# Designing a minibinder against Flavobacterium glyoxalase

The target is glyoxalase from Flavobacterium.

Target sequence: MNTRDTFLLEFRGQAIGSVTTDSSSEESFQNEVLRPILKLQNDLFIAAFNSYIEKNKVEFTAKTMEAKLAVIDNALQKDVKFRNTLRGAVIGLFTTDEYSIYAENDSNINKRMMSMLAERLKSQIQLFDN

Starting binder sequence: KLSLKDAVQLLEYQSKVFSRSDSSDSDLSDIFADLLDKAEKAAKRIKKSGSGSGSDDSDEDEFYDLVKEITEVFNEIF

Backbone model:
Amino acid sequence: MNTRDTFLLEFRGQAIGSVTTDSSSEESFQNEVLRPILKLQNDLFIAAFNSYIEKNKVEFTAKTMEAKLAVIDNALQKDVKFRNTLRGAVIGLFTTDEYSIYAENDSNINKRMMSMLAERLKSQIQLFDN
Amino acid sequence: KLSLKDAVQLLEYQSKVFSRSDSSDSDLSDIFADLLDKAEKAAKRIKKSGSGSGSDDSDEDEFYDLVKEITEVFNEIF
Repeated sequence: MNTRDTFLLEFRGQAIGSVTTDSSSEESFQNEVLRPILKLQNDLFIAAFNSYIEKNKVEFTAKTMEAKLAVIDNALQKDVKFRNTLRGAVIGLFTTDEYSIYAENDSNINKRMMSMLAERLKSQIQLFDN
Repeated sequence: KLSLKDAVQLLEYQSKVFSRSDSSDSDLSDIFADLLDKAEKAAKRIKKSGSGSGSDDSDEDEFYDLVKEITEVFNEIF
């Protein structure tokens, strides 16, 4: 294992959530890889969404709660540039072995990753004032 | 800061996400549940005092401090 991958595993920390012999490969990847990275990158994701709503002149504070949640969903699902930026911020912290696992199941892992990002932003919605 | 209504909706959302998750850290889960209960009680006290005369902002401060703390614990679990 190369120096970069060793550092990333140490920097990201332990699995978050249950990982047992009965866990699916997707469930194990989620809890061993995705959750630690999303936690590590949390402040970056907050900054990125604040920049997004500012650049797009979204009057976020004035919106109803349902409208705020919809802005988050649209940014992650319909804005290709923003979605790929955040996806890259997650994938950029994979080890090379983890990337190989990801590449064989990227459609499913991408769906789960974007769902988890959306939940994380929605659960911190008070941090977005524009 | 969010309005009281929007902050309560946020807590409801966080609670739903928490109840669907498979958290392996029971200490953080217990802390989350306890904080949520305290926030609900503080919100009820704010609603009751809103019909009376008074300038006691301590319940409002407590509520928003709890919202912040709950969000931080949520970030540690998810």

All structures and binding changes described here are computational predictions, with no measurement to confirm them.

## Variant 1

Replacing L with Q at position 10 and F with I at position 78 is computed to be unfavorable. In the starting binder, L10 in helix 1 rests against target S123, I125 and Q126, while the backbone of terminal F78 hydrogen-bonds to target R120. The variant cannot be placed reliably on the target, so its contacts are unknown. The starting design remains the baseline.

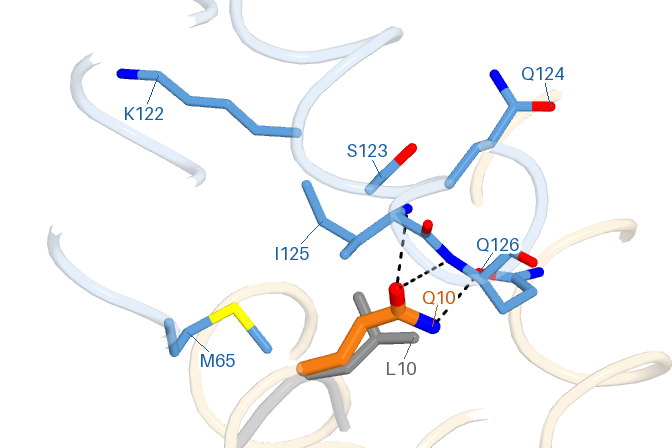
L to Q at position 10 near target M65 and K122 through Q126, with the old side chain gray, the new one orange and target residues blue. In every panel, a dashed line is a polar contact in that particular model; some don't hold up in repeat predictions, and the text doesn't count them.

## Variant 2

With S to A at position 23, N to T at position 75 and E to A at position 76, the modelled interaction gets stronger. In helix 3, binder N75 contacts target N42 and hydrogen-bonds to target R120, whereas T75 bonds to R120 through its backbone and lies against target Q124. Binder A76 gives up a salt bridge to target K39, and A23 in the loop only grazes the target. Better helix packing may outweigh the lost charge pair, but no replacement is isolated. All three enter the baseline.

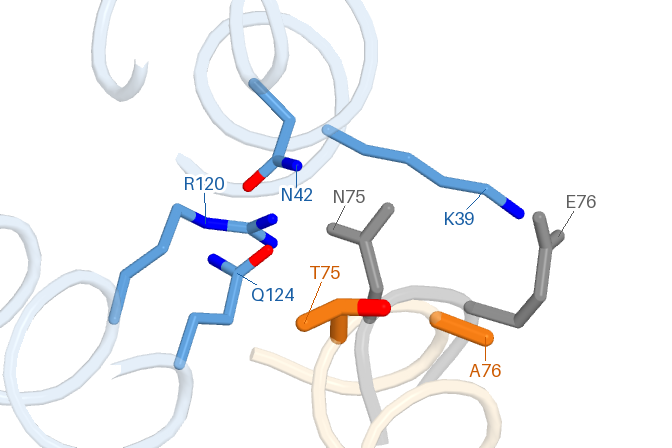
N to T at position 75 and E to A at position 76, with target K39, N42, R120 and Q124.

## Variant 3

The combination of V to E at position 17 and D to A at position 22 is inferior by the score. Binder A22 removes a negative charge near target E27, but E17 introduces one against target E119, where valine sat. Other contacts also disappear, including the salt bridge from binder D6 to target K68. A larger, acidic side chain beside E119 may contribute to the decline.

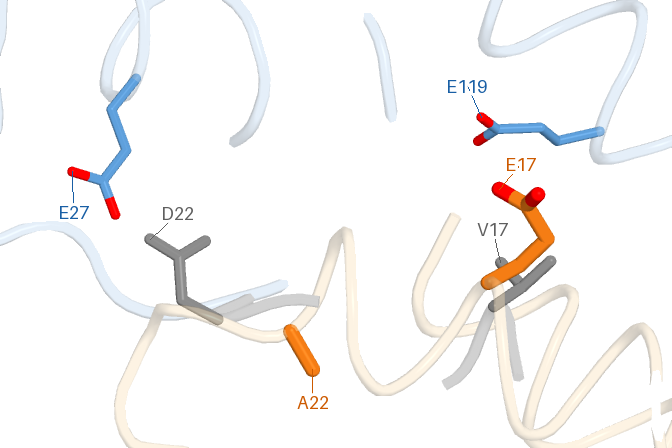
V to E at position 17 and D to A at position 22, with target E27 and E119.

## Variant 4

On its own, L to Q at position 2 is expected to reduce affinity sharply. Binder L2, in the N-terminal loop, nestles against target Q126. No dependable arrangement of the complex emerges with glutamine, so a need for leucine's nonpolar bulk is only an inference.

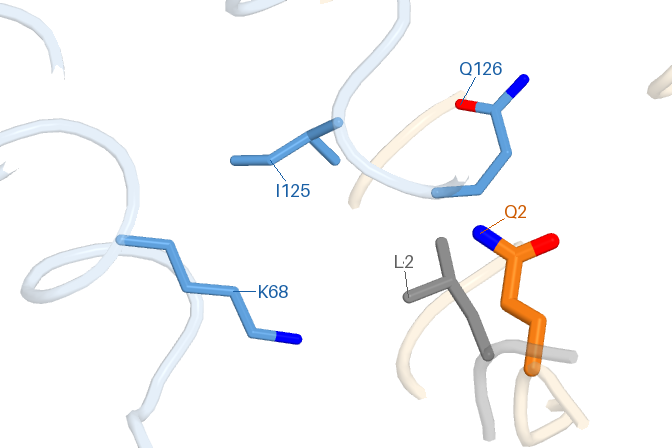
L to Q at position 2, with target K68, I125 and Q126.

## Variant 5

F to I at position 78, now made alone, is superior by the score. This residue's backbone hydrogen bond moves from target R120 to target R35, and the isoleucine settles against R120. A branched aliphatic group may fit arginine's hydrocarbon stem better than a ring does here. Although binder D6 loses its salt bridge to target K68, I78 joins the baseline. The result also points to binder Q10 as the likelier problem in variant 1.

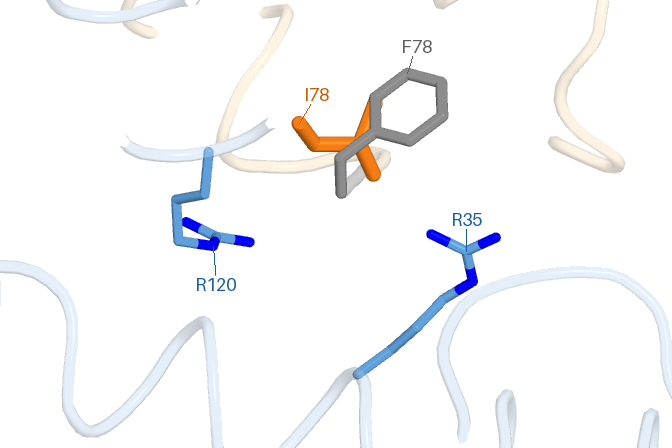
F to I at position 78, with target R35 and R120.

## Variant 6

The modelled interaction gets weaker with Y to L at position 13 and E to Q at position 69. Binder Y13 in helix 1 spans target K122 and S123, but leucine reaches only K122. Binder position 69 has no lasting contact in either form, making the reduced coverage at position 13 the more plausible cause.

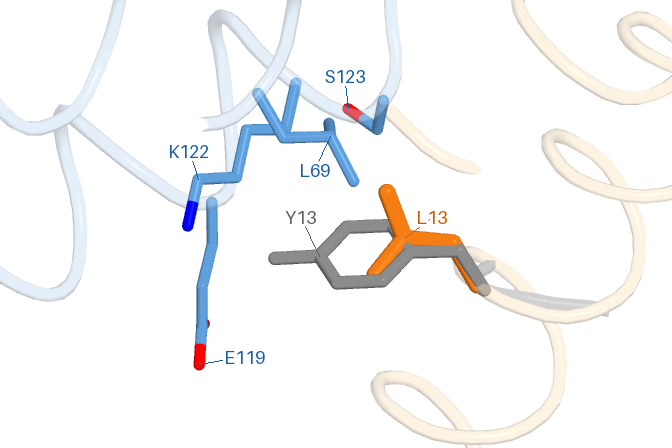
Y to L at position 13, with target L69, E119, K122 and S123.

## Variant 7

Three helix 1 replacements, Q to L at position 14, V to K at position 17 and R to E at position 20, are together computed to be unfavorable. Binder L14 still touches target S123 but cannot reproduce glutamine's hydrogen bond to its backbone. Binder E20 forfeits the salt bridge to target E119, and K17 leans on E119 without forming one. The lost polar pairings probably outweigh the contacts gained elsewhere.

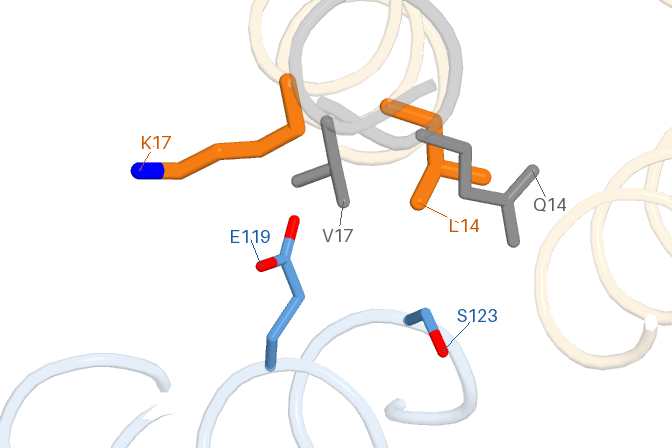
Q to L at position 14 and V to K at position 17, with target E119 and S123.

## Variant 8

Combining L to Q at position 2, Y to F at position 13 and I to V at position 78 gives a design far inferior by the score. Binder Q2 merely brushes target Q126, F13 loses target S123, and V78 keeps its backbone bond to target R35 but no longer rests on target R120. Packing thins at all three sites, although variant 4 suggests that Q2 could account for much of the drop.

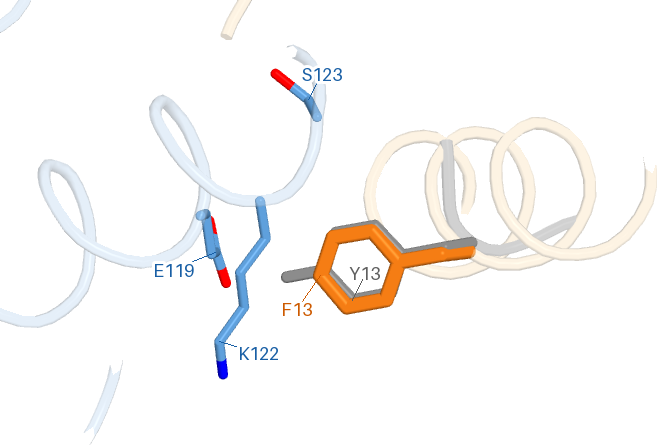
Y to F at position 13, with target E119, K122 and S123.

## Variant 9

L to R at position 2 with Q to E at position 9 is expected to reduce affinity greatly. Binder R2 does not maintain leucine's contact with target Q126. Binder E9 stays against target M65 as glutamine did, while binder D6 loses its contact there. The loss of leucine is again the likelier cause.

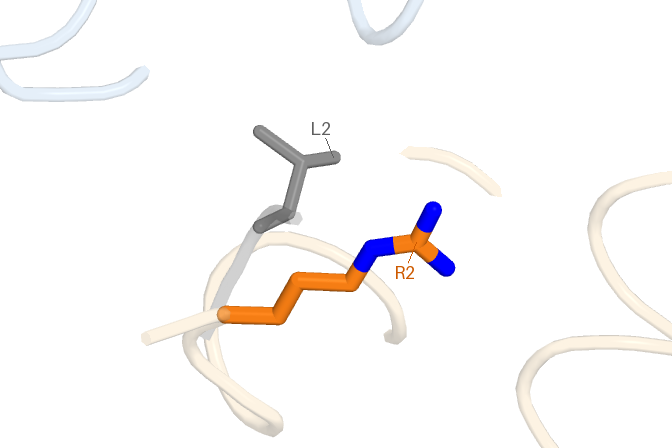
L to R at position 2, with the old binder overlaid on the new pose and no target residue near enough to draw.

## Variant 10

K to H at position 1 and S to H at position 24 leave the modelled interaction essentially unchanged. Binder position 1 has no stable partner before or after. In the loop, H24 drops serine's contact with target S18, which suggests that this contact contributes little. Neither replacement is kept.

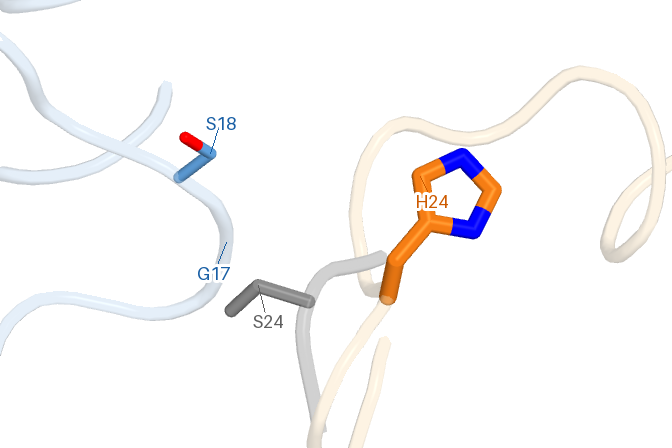
S to H at position 24, with target G17 and S18.

## Variant 11

The set of Y to R at position 13, D to L at position 22 and V to A at position 67 is computed to be unfavorable. Binder R13 forms a salt bridge with target E119, but it sits near the positive target K122 and leaves target S123. Binder R20 loses its own bridge to E119, so the new pair may be only an exchange. Binder L22 just skims target R35. In helix 3, A67 loses a marginal contact with target Q126, and binder T71 disengages from target Q124 and Q126.

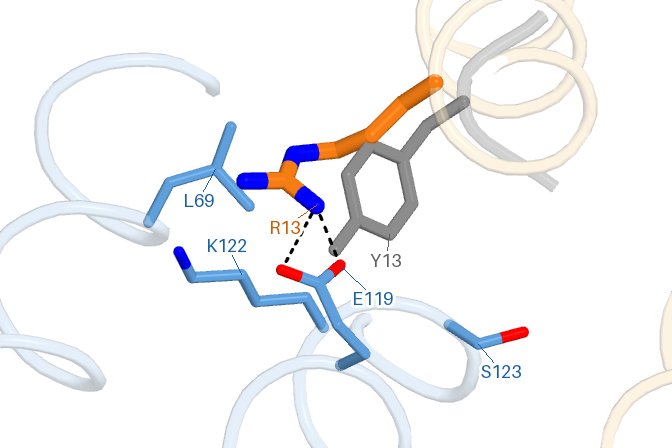
Y to R at position 13, with target L69, E119, K122 and S123.

## Variant 12

Made alone, K to H at position 1 is about level with the baseline by the score. Neither side chain engages the target consistently, in agreement with variant 10. The baseline retains K1.

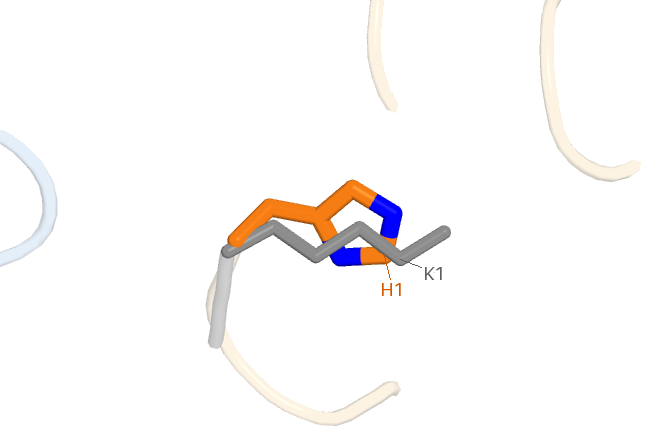
K to H at position 1, with no target residue close enough to show.

## Variant 13

With L to A at position 2 and S to M at position 24, the modelled interaction gets much weaker. Binder A2 loses target Q126, and binder D6 loses target M65. Binder M24 trades target S18 for a glancing contact with target G17. Since position 24 tolerates histidine, A2 is the stronger suspect, implying that position 2 needs size as well as nonpolar character.

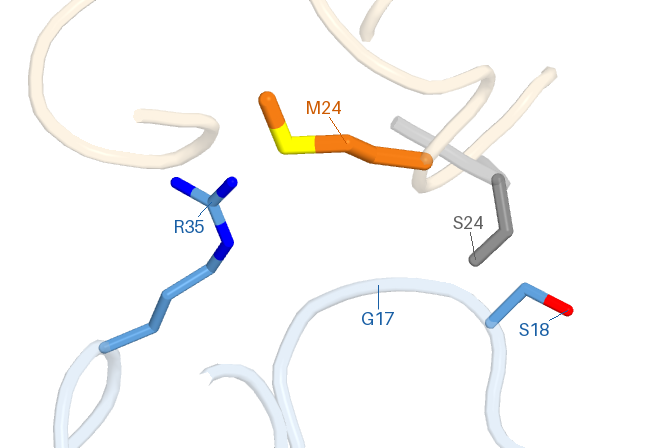
S to M at position 24, with target G17, S18 and R35.

## Variant 14

V to G at position 17 with D to W at position 22 is expected to enhance affinity greatly. The binder's loop residue D22 lies near the like-charged target E27, whereas W22 spreads across target I16, G17 and R35. Binder position 17 stays in faint contact with target E119, which binder I78 now also reaches. The broad indole ring plausibly adds packing while removing repulsion, though the two replacements are not separated here. Both enter the baseline.

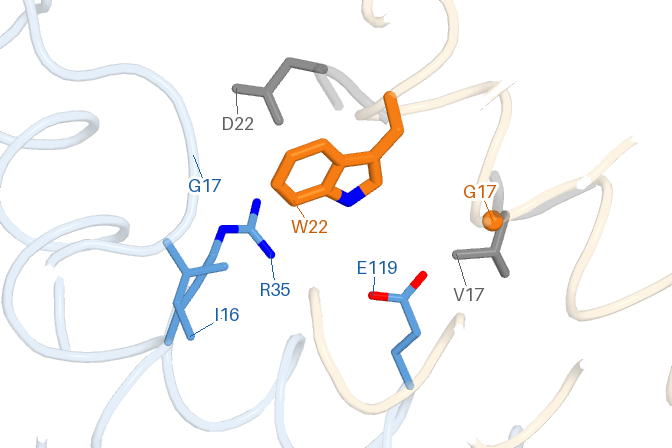
D to W at position 22 and V to G at position 17, with target I16, G17, R35 and E119 and the old binder overlaid on the new pose.

## Variant 15

S to E at position 26 is computed to be roughly neutral. This helix 2 position makes no persistent target contact with either side chain, and the baseline keeps serine.

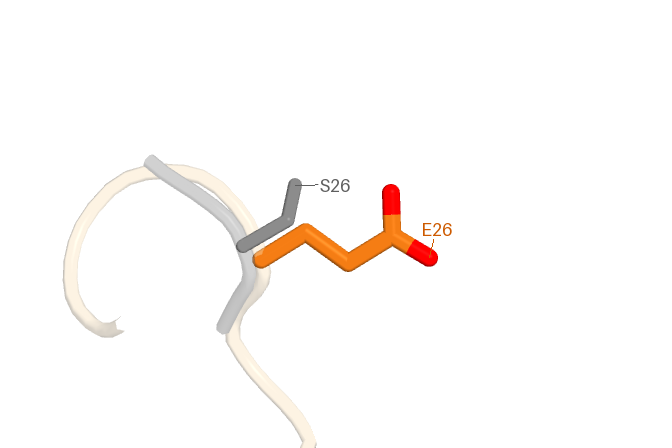
S to E at position 26, with no target residue within drawing range.

## Variant 16

G to V at position 17 together with D to T at position 25 is inferior by the score. Binder V17 presses on target E119, while binder I78 loses that contact and binder I77 loses its backbone hydrogen bond to target R35. Binder position 25 has no steady partner either way. Valine may therefore crowd the C-terminus out of position, which would give glycine a share in the gain of variant 14.

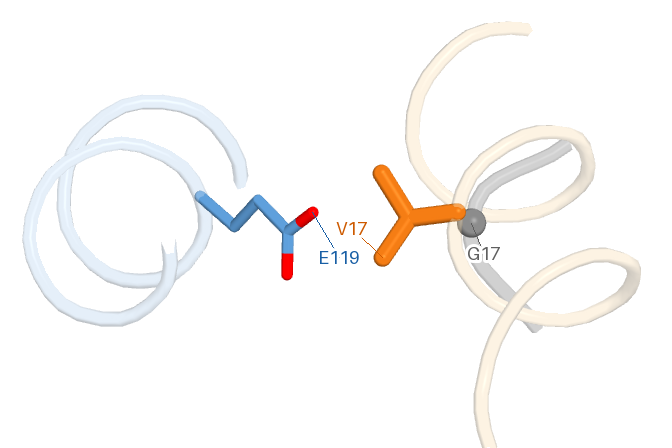
G to V at position 17, with target E119.

## Variant 17

F to W at position 74 and I to H at position 78 are expected to reduce affinity. In helix 3, binder W74 extends phenylalanine's contact with target S123 to target E119 and R120. Binder H78 loses isoleucine's packing on those two residues and shifts its backbone bond from target R35 to R120, and binder I77 also releases R35. The larger ring apparently cannot compensate for the disturbed C-terminus.

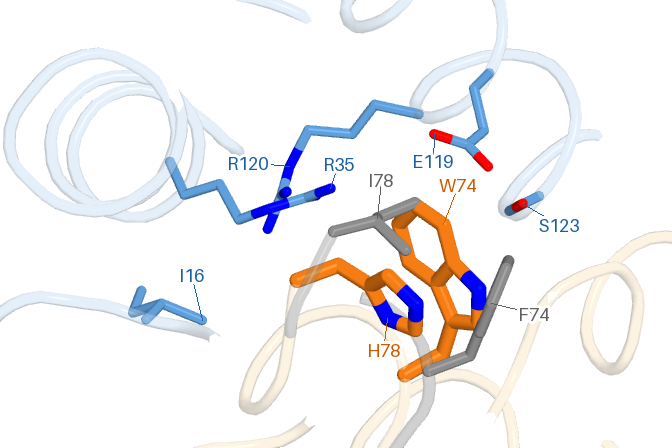
I to H at position 78 and F to W at position 74, with target I16, R35, E119, R120 and S123.

## Final design

The best design is variant 14, which is far superior to the start by the score and has a confidently predicted interface. It carries G17, W22, A23, T75, A76 and I78.

Final binder sequence: KLSLKDAVQLLEYQSKGFSRSWASDSDLSDIFADLLDKAEKAAKRIKKSGSGSGSDDSDEDEFYDLVKEITEVFTAII

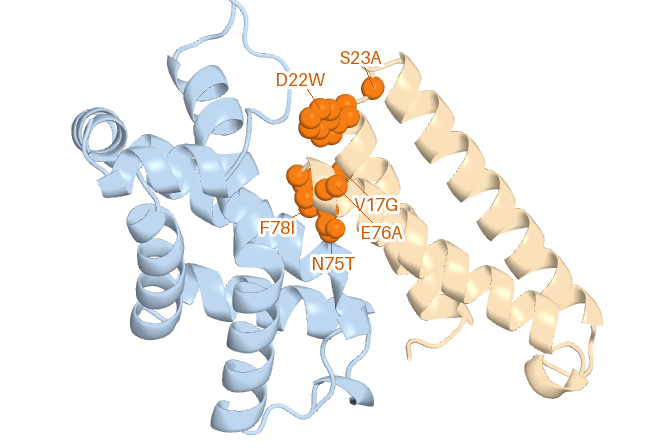
The whole final complex, with the target pale blue, the binder pale orange and side chains that differ from the start as orange spheres.

## What the predictions favor

The predictions favor a binder that covers target K122 through Q126 using L2, L10, Y13 and Q14, together with T71, F74 and T75 from helix 3. The evidence is clearest for leucine at position 2, since every variant lacking it is far inferior by the score. Binder Q14 supplies a hydrogen bond to the target backbone, and binder R20 supplies a positive partner for target E119.

They also favor a large aromatic residue at binder position 22, against target I16, G17 and R35, paired with glycine at binder position 17. Isoleucine suits position 78, where it lies against target E119 and R120 while its backbone bonds to target R35.

Choices to avoid are polar or small residues at position 2 and, on the weaker evidence of combined replacements, glutamine at 10, loss of tyrosine at 13, bulk at 17, and acidic residues facing target E27 or E119. Binder positions 1, 24 and 26 appear more tolerant of change.